User: How does this minibinder sit on its target, an Smr domain-containing protein from Agaricomycetes?

Target: MEELRVRRAEAILSAGRAWQKGNTKNKGGEVAMFYAEQARELQEQVRKEALVAARSRVEAKTVTTAVGTTVDLHGTTVAEAITIAKEVLTEHGATSAQPIKFITGRGNHSVNRVGVLAPAIKMALLEDGWNVSTFDAGIVVRGRAFGRP

Starting design: NKEKSLKRIRKSIKKLKKKLEKGIPSNKEILKEIKEFVKDVKDFIKDSKDDDDGDKVGYIPFELAFDFLDLLVDYAVPEKIKDKLFKKFKKL

This is the structural model for those sequences.
């Protein structure tokens, strides 16, 4: 992780130097974009490693009982939460007897940083065909939505 | 001057962050924020032409562009929208 962030910073610096060496039209603009694309690739690798860490933290907090499974997504980015929620549902499914609750918020009130997480996850899961409802700490899935044979 | 232009770039990033925290905007609204950010970067470059601050003029716009990109990535903005940020940078 730290090595990737250092390499990304170096690519950004290289892009800046190429930009500065050029003049109006063909001054290192293409060279700068080459290094910028390299930095984007490195950021993607950083994001993938961060997702691995997020999965581990979420799994460690996941609780399964006779009445359902609780998945705590607090502290994840929106992108991480959507990815993890889809993976959990694809792997394990959800039923009325064994629903999955995704915990997205608590404590303060609805206006803080967690106010975006639940709606974003709900929209993404609805697009994948899940039956999603909300509650005060997050969302719950009890099965598939209509439209599947 | 370049300090005012730089403050506008940083303000544009904060504006995007606040919008994302309140509810992920439409792709159209995000594209509008991208256009405004790129315009602020263009203004910074113009304001910095007569001042040669070495590497700082070159890499500051790219560093801030990656701060902007990180917000888009964290909120699952589509790749096609993120690509437009850097396509517009290429034209600068």
């Amino acid at each position: 992780m730290e090595e990737l962030r250092v390499r990304r910073a170096e690519a950004i610096l290289s892009a800046g130097r190429a930009w500065q060496k050029g003049n109006t039209k063909n001054k290192g603009g293409e060279v700068a974009m080459f290094y910028a694309e390299q930095a984007r690739e490195l950021q993607e690798q950083v994001r993938k490693e961060a997702l691995v860490a997020a999965r581990s933290r979420v799994e460690a907090k996941t609780v399964t009982t006779a009445v359902g499974t609780t998945v705590d997504l607090h502290g994840t980015t929106v992108a991480e939460a959507i990815t993890i929620a889809k993976e959990v549902l694809t792997e394990h499914g959800a039923t009325s007897a064994q629903p999955i609750k995704f915990i997205t918020g608590r404590g303060n009130h609805s206006v803080n940083r967690v106010g975006v997480l639940a709606p974003a996850i709900k929209m993404a899961l609805l697009e994948d065909g899940w039956n999603v409802s909300t509650f005060d700490a997050g969302i719950v899935v009890r099965g598939r939505a209509f439209g599947r044979p | 001057n370049k300090e005012k232009s730089l403050k506008r770039i940083r303000k544009s990033i904060k504006k995007l962050k606040k919008k994302l925290e309140k509810g992920i905007p439409s792709n159209k609204e995000i594209l509008k924020e991208i256009k405004e950010f790129v315009k602020d970067v263009k203004d910074f470059i113009k304001d910095s032409k007569d001042d040669d601050d070495g590497d700082k003029v070159g890499y500051i716009p790219f560093e801030l562009a990656f701060d902007f990109l990180d917000l888009l990535v964290d909120y699952a903005v589509p790749e096609k929208i993120k690509d437009k940020l850097f396509k517009k940078f290429k034209k600068l």

Reply: Every structure, gain, loss and tie here is computed rather than measured. The binder lies across a mostly helical surface, mainly using helices 3 and 4. Its F62 and F66 cover a patch including target I12, A15 and A36, while its I45, F62, F89 and L92 surround target W19. Binder D70 forms a salt bridge with target R8, and binder E79 and D83 with target R40. Binder D74 hydrogen-bonds backbone to backbone with target V78 and A79.

User: Is the K22E, Y75L variant predicted to bind better?

Reply: No, worse. Binder Y75 rests against target V78 and V116, whereas leucine only grazes V78, so the lost ring probably matters. Position 22 is peripheral with either charge.

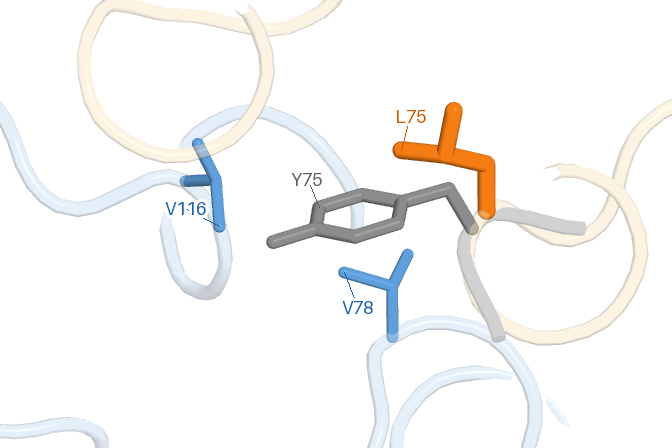
Y75L near target V78 and V116, with the old side chain gray, the new one orange and target residues blue. In every panel, a dashed line is a polar contact in that particular model; the discussion ignores those that don't recur across predictions.

User: I'm planning F62L with L92F. What happens to binding?

Reply: It is predicted to decrease. Binder F62 spans target A15, W19, M33 and A36, but the shorter leucine reaches only A15, a likely cause. Position 92 meets target W19 either way.

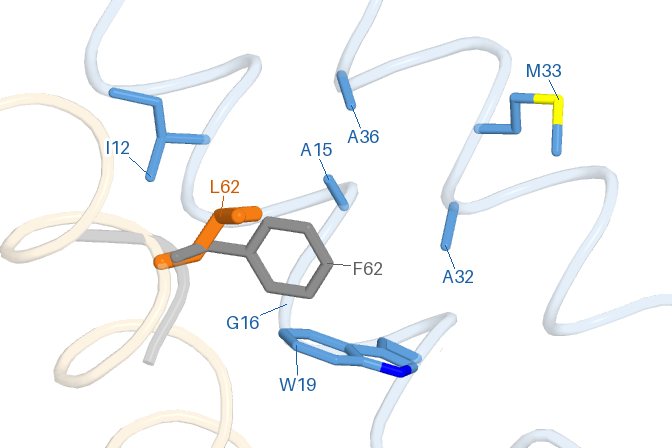
F62L with target A15, W19, M33 and A36.

User: Would D74R with Y75T bind more weakly or more strongly?

Reply: Much more weakly, by prediction, and the variant cannot be placed reliably. The mutations reverse a charge beside target T77 and remove the ring against target V78 and V116. Either could be responsible, so the starting design stays.

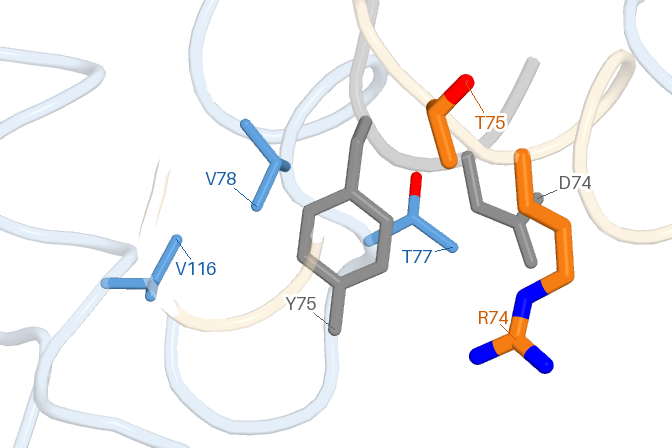
D74R and Y75T laid onto the earlier pose, near target T77, V78 and V116.

User: What is the net effect of V73Q and K90M?

Reply: A large predicted gain, making this the best design so far. Binder K90 contacts target M33, while methionine also reaches A32 and A36, plausibly because an uncharged chain suits that nonpolar patch. Binder Q73 keeps valine's contact with target R47, and binder F86 adds target E37. Neither mutation is tested alone.

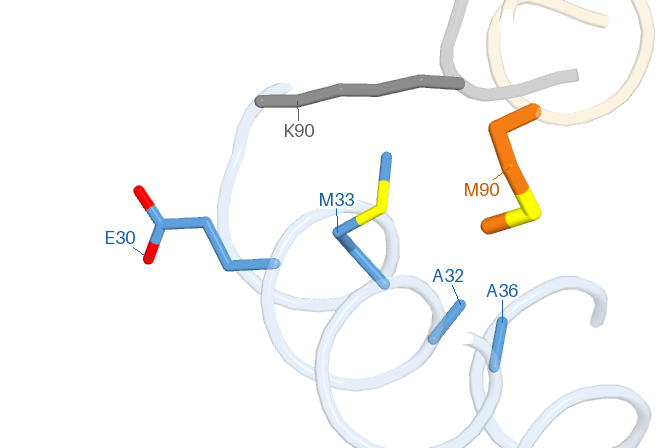
K90M with target A32, M33 and A36.

User: I'm deciding whether to order E21L with Y59I. Is it better or worse than the best design so far?

Reply: Better, in the predictions, and both mutations carry forward. Binder E21 only skims target V116, but leucine settles against target N112 and R113. Binder I59 keeps tyrosine's contact with target L13 and adds G16 and R17. Broader packing at either site may explain it.

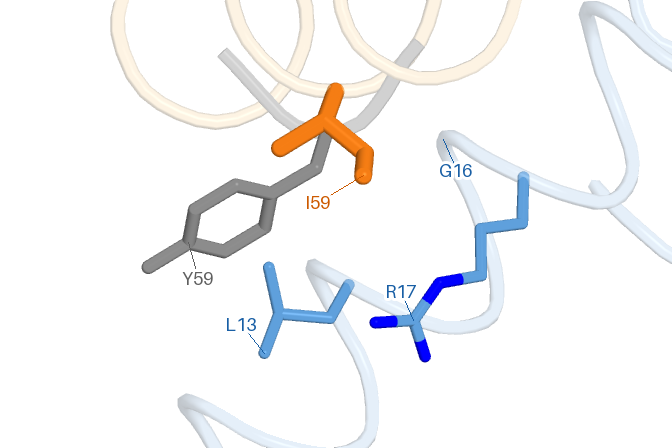
Y59I with target L13, G16 and R17.

User: Would I24V with A76K be a gain or a loss?

Reply: A predicted loss. Shortening binder I24 removes its light contacts with target V78, V116 and A120. Lysine at 76 keeps target A79 and adds I82, but puts a charge beside nonpolar residues, which may be costly.

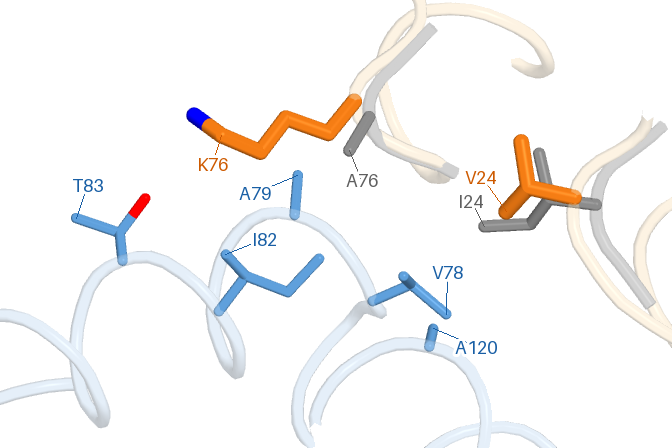
A76K and I24V near target V78, A79, I82 and A120.

User: Is the L21V, F62M, E63K, F66Y variant predicted to be the better binder?

Reply: Yes, and it becomes the best design so far. Binder Y66 keeps most of phenylalanine's packing and hydrogen-bonds to the backbone of target A36. Binder M62 gives up A36 but, unlike the earlier leucine, holds target W19. Binder M90 gains a backbone hydrogen bond to W19. Binder V21 loosens its contacts, and position 63 stays marginal. No single mutation can take the credit.

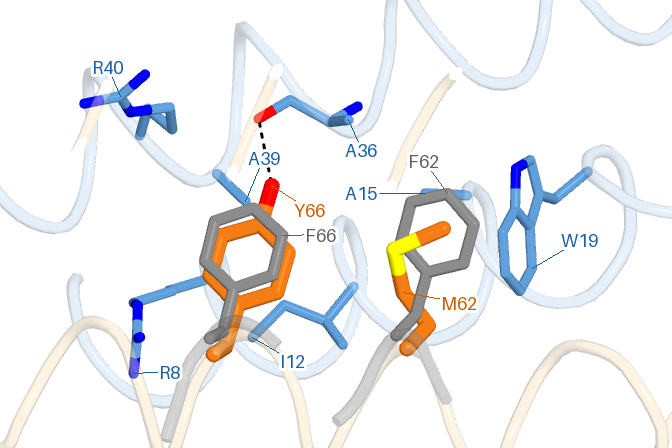
F66Y and F62M with target R8, I12, A15, W19, A36 and R40.

User: Suppose I introduce G58T and F86W. What happens?

Reply: Predicted binding drops sharply. Binder T58 turns glycine's faint contacts with target G16, W19 and Q20 into packing, with a hydrogen bond to G16's backbone. Binder W86 keeps phenylalanine's partners. However, binder M90 loses target A32 and its bond to W19, so the added bulk may displace neighbors.

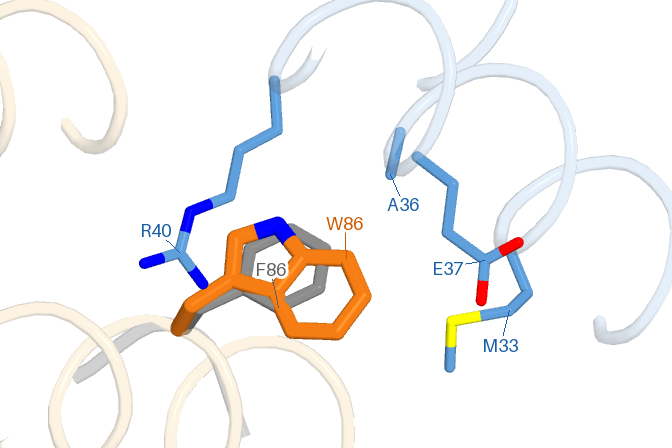
F86W with target M33, A36, E37 and R40.

User: Would G58L with Y75E be weaker or stronger?

Reply: Most likely far weaker, with no dependable binding arrangement predicted. Leucine may crowd the space by target G16 and W19, while glutamate replaces a ring with a charge against target V78 and V116.

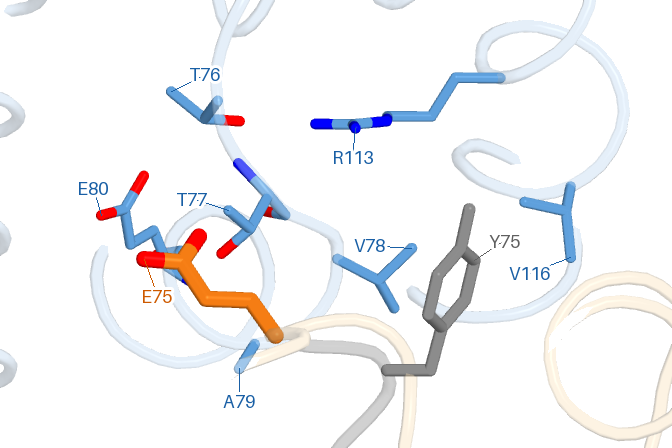
Y75E laid onto the earlier pose, near target V78 and V116.

User: What is the net effect of V21A, I24T, K63F and F86Y?

Reply: A large computed loss. Binder F63 gains packing against target A9, I12 and L13, but Y86 loses target M33 and E37, T24 loses target V116, and A21 remains peripheral. Binder M90's bond to target W19 also goes. These losses apparently outweigh the addition.

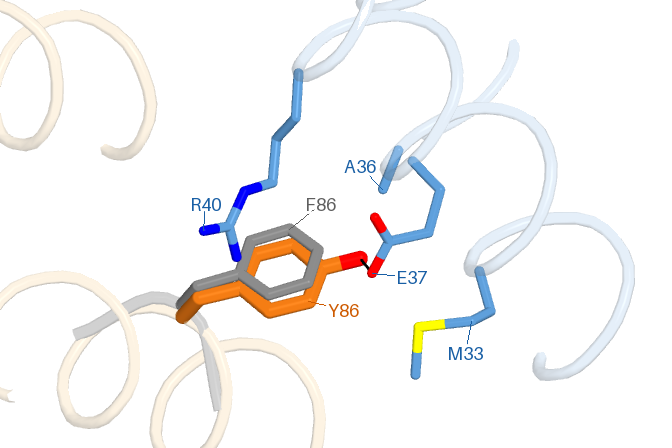
F86Y with target M33, A36, E37 and R40.

User: If I order V41L with F89Q, do I get better or worse binding?

Reply: Much worse is predicted. Binder F89 lies against target W19 and V41 brushes it, but neither replacement keeps a stable contact. The binder shifts, and its I59 and M90 lose contacts too. Glutamine is probably a poor substitute for a ring beside tryptophan.

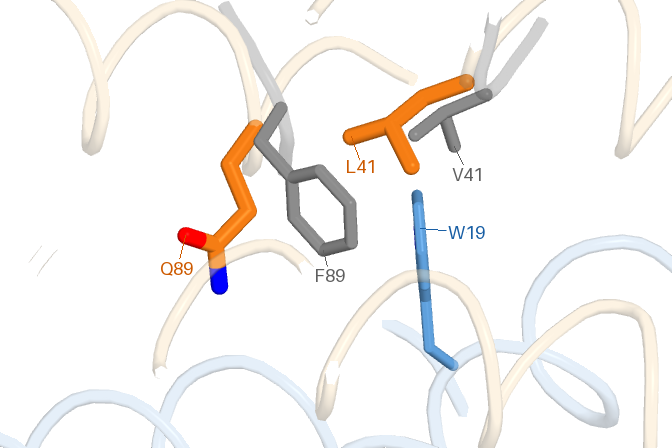
F89Q and V41L with target W19.

User: Is I45Q with E79D a gain or a loss?

Reply: Neither: predicted binding is about the same, and the best design so far stays. Binder Q45 keeps target W19, loses Q20 and hydrogen-bonds to N23. The shorter D79 loses the salt bridge to target R40. These changes may offset each other or simply matter little.

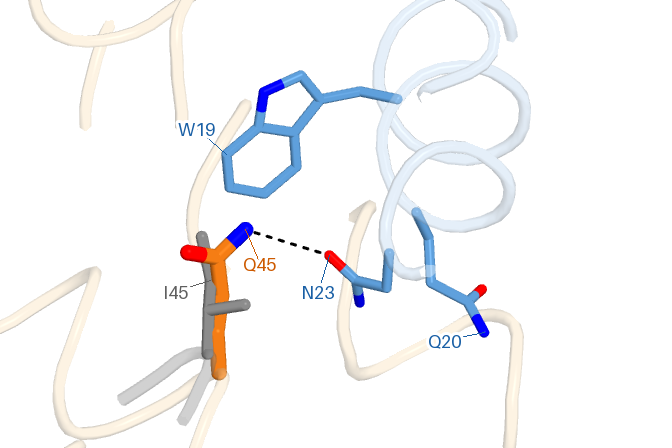
I45Q with target W19, Q20 and N23.

User: Is the L20I, V41K, Y66F, Y75E variant predicted to bind better?

Reply: No, far worse, and its placement is uncertain. Binder L20 and V41 make only glancing contacts beforehand, and F66 works in earlier designs, though it cannot bond to target A36. Y75E is a suspect, since both variants carrying it lack a reliable pose, but burying lysine near target W19 could also hurt.

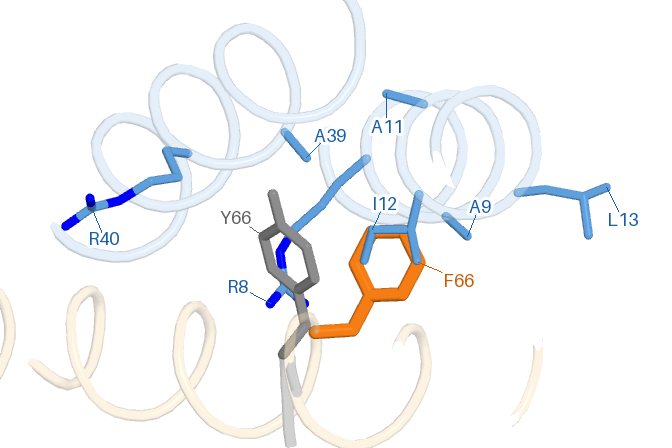
Y66F laid onto the earlier pose, near target R8, I12, A39 and R40.

User: I'm planning P61A, Y66E, Q73M and F86Y. What does binding do?

Reply: It is expected to fall steeply. Binder E66 forms a salt bridge with target R8 but loses A39, R40 and the bond to A36, suggesting that charge cannot replace the ring. Binder Y86 again loses target M33 and E37. Positions 61 and 73 keep target W19 and R47, respectively.

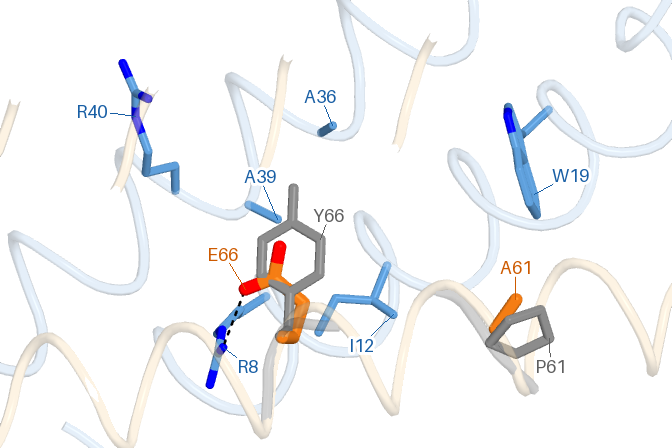
Y66E and P61A with target R8, I12, W19, A36 and R40.

User: Would Y66F with M90A be weaker or stronger?

Reply: Far weaker, the predictions say. Binder F66 packs much like tyrosine but loses the hydrogen bond to target A36. Binder A90 retains only target M33, losing A32, A36 and the bond to W19. Both losses may contribute.

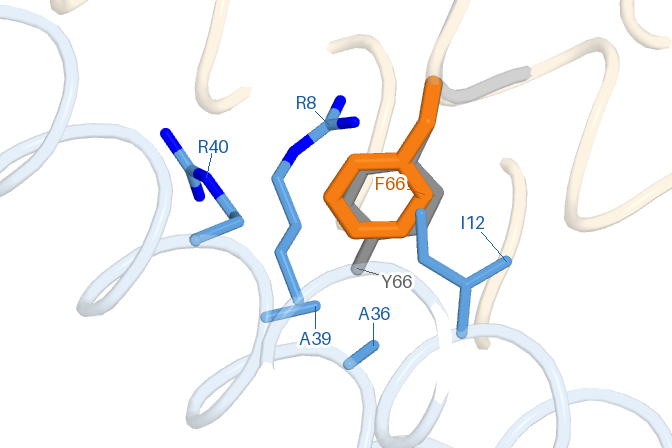
Y66F with target R8, I12, A36, A39 and R40.

User: What is the net effect of D74E, F86L, F89E and L92I?

Reply: A large predicted loss, without a trustworthy pose. The variant removes binder rings facing target M33 and W19, and alters side chains beside target T77 and Q20. Losing the rings is a plausible cause, though the effects cannot be separated.

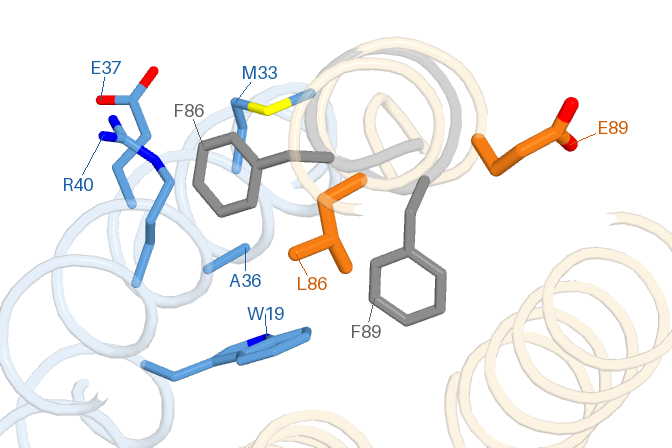
F86L and F89E with target W19, M33, A36, E37 and R40.

User: Which design is best overall?

Reply: The one with E21V, Y59I, F62M, E63K, F66Y, V73Q and K90M relative to the start. It is predicted to bind far better, with a confidently modelled interface.

Final design: NKEKSLKRIRKSIKKLKKKLVKGIPSNKEILKEIKEFVKDVKDFIKDSKDDDDGDKVGIIPMKLAYDFLDLLQDYAVPEKIKDKLFKKFMKL

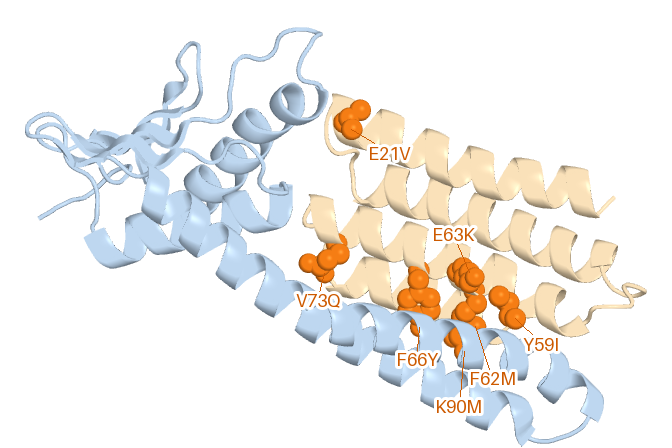
The final complex, with the target pale blue, the binder pale orange and side chains that differ from the start as orange spheres.

User: What does this target want from a binder?

Reply: The predictions favor broad nonpolar coverage, though these preferences are inferred from grouped mutations. Around target W19, they favor binder F89 and a side chain at 62 that reaches it, such as methionine. The face around target M33 and A36 suits binder M90 and F86, with Y66 adding a hydrogen bond to A36's backbone. Binder I59 covers target L13, G16 and R17, while binder Y75 and I24 meet target V116. Binder D74 keeps its backbone bonds to target V78 and A79, and binder D70 and D83 pair with target R8 and R40. Binder positions 45 and 79 seem more tolerant.

The predictions argue against enlarging binder G58, replacing F86 even with another aromatic, shortening I24 or M90, and trading the rings at 66, 75 or 89 for small, polar or charged side chains.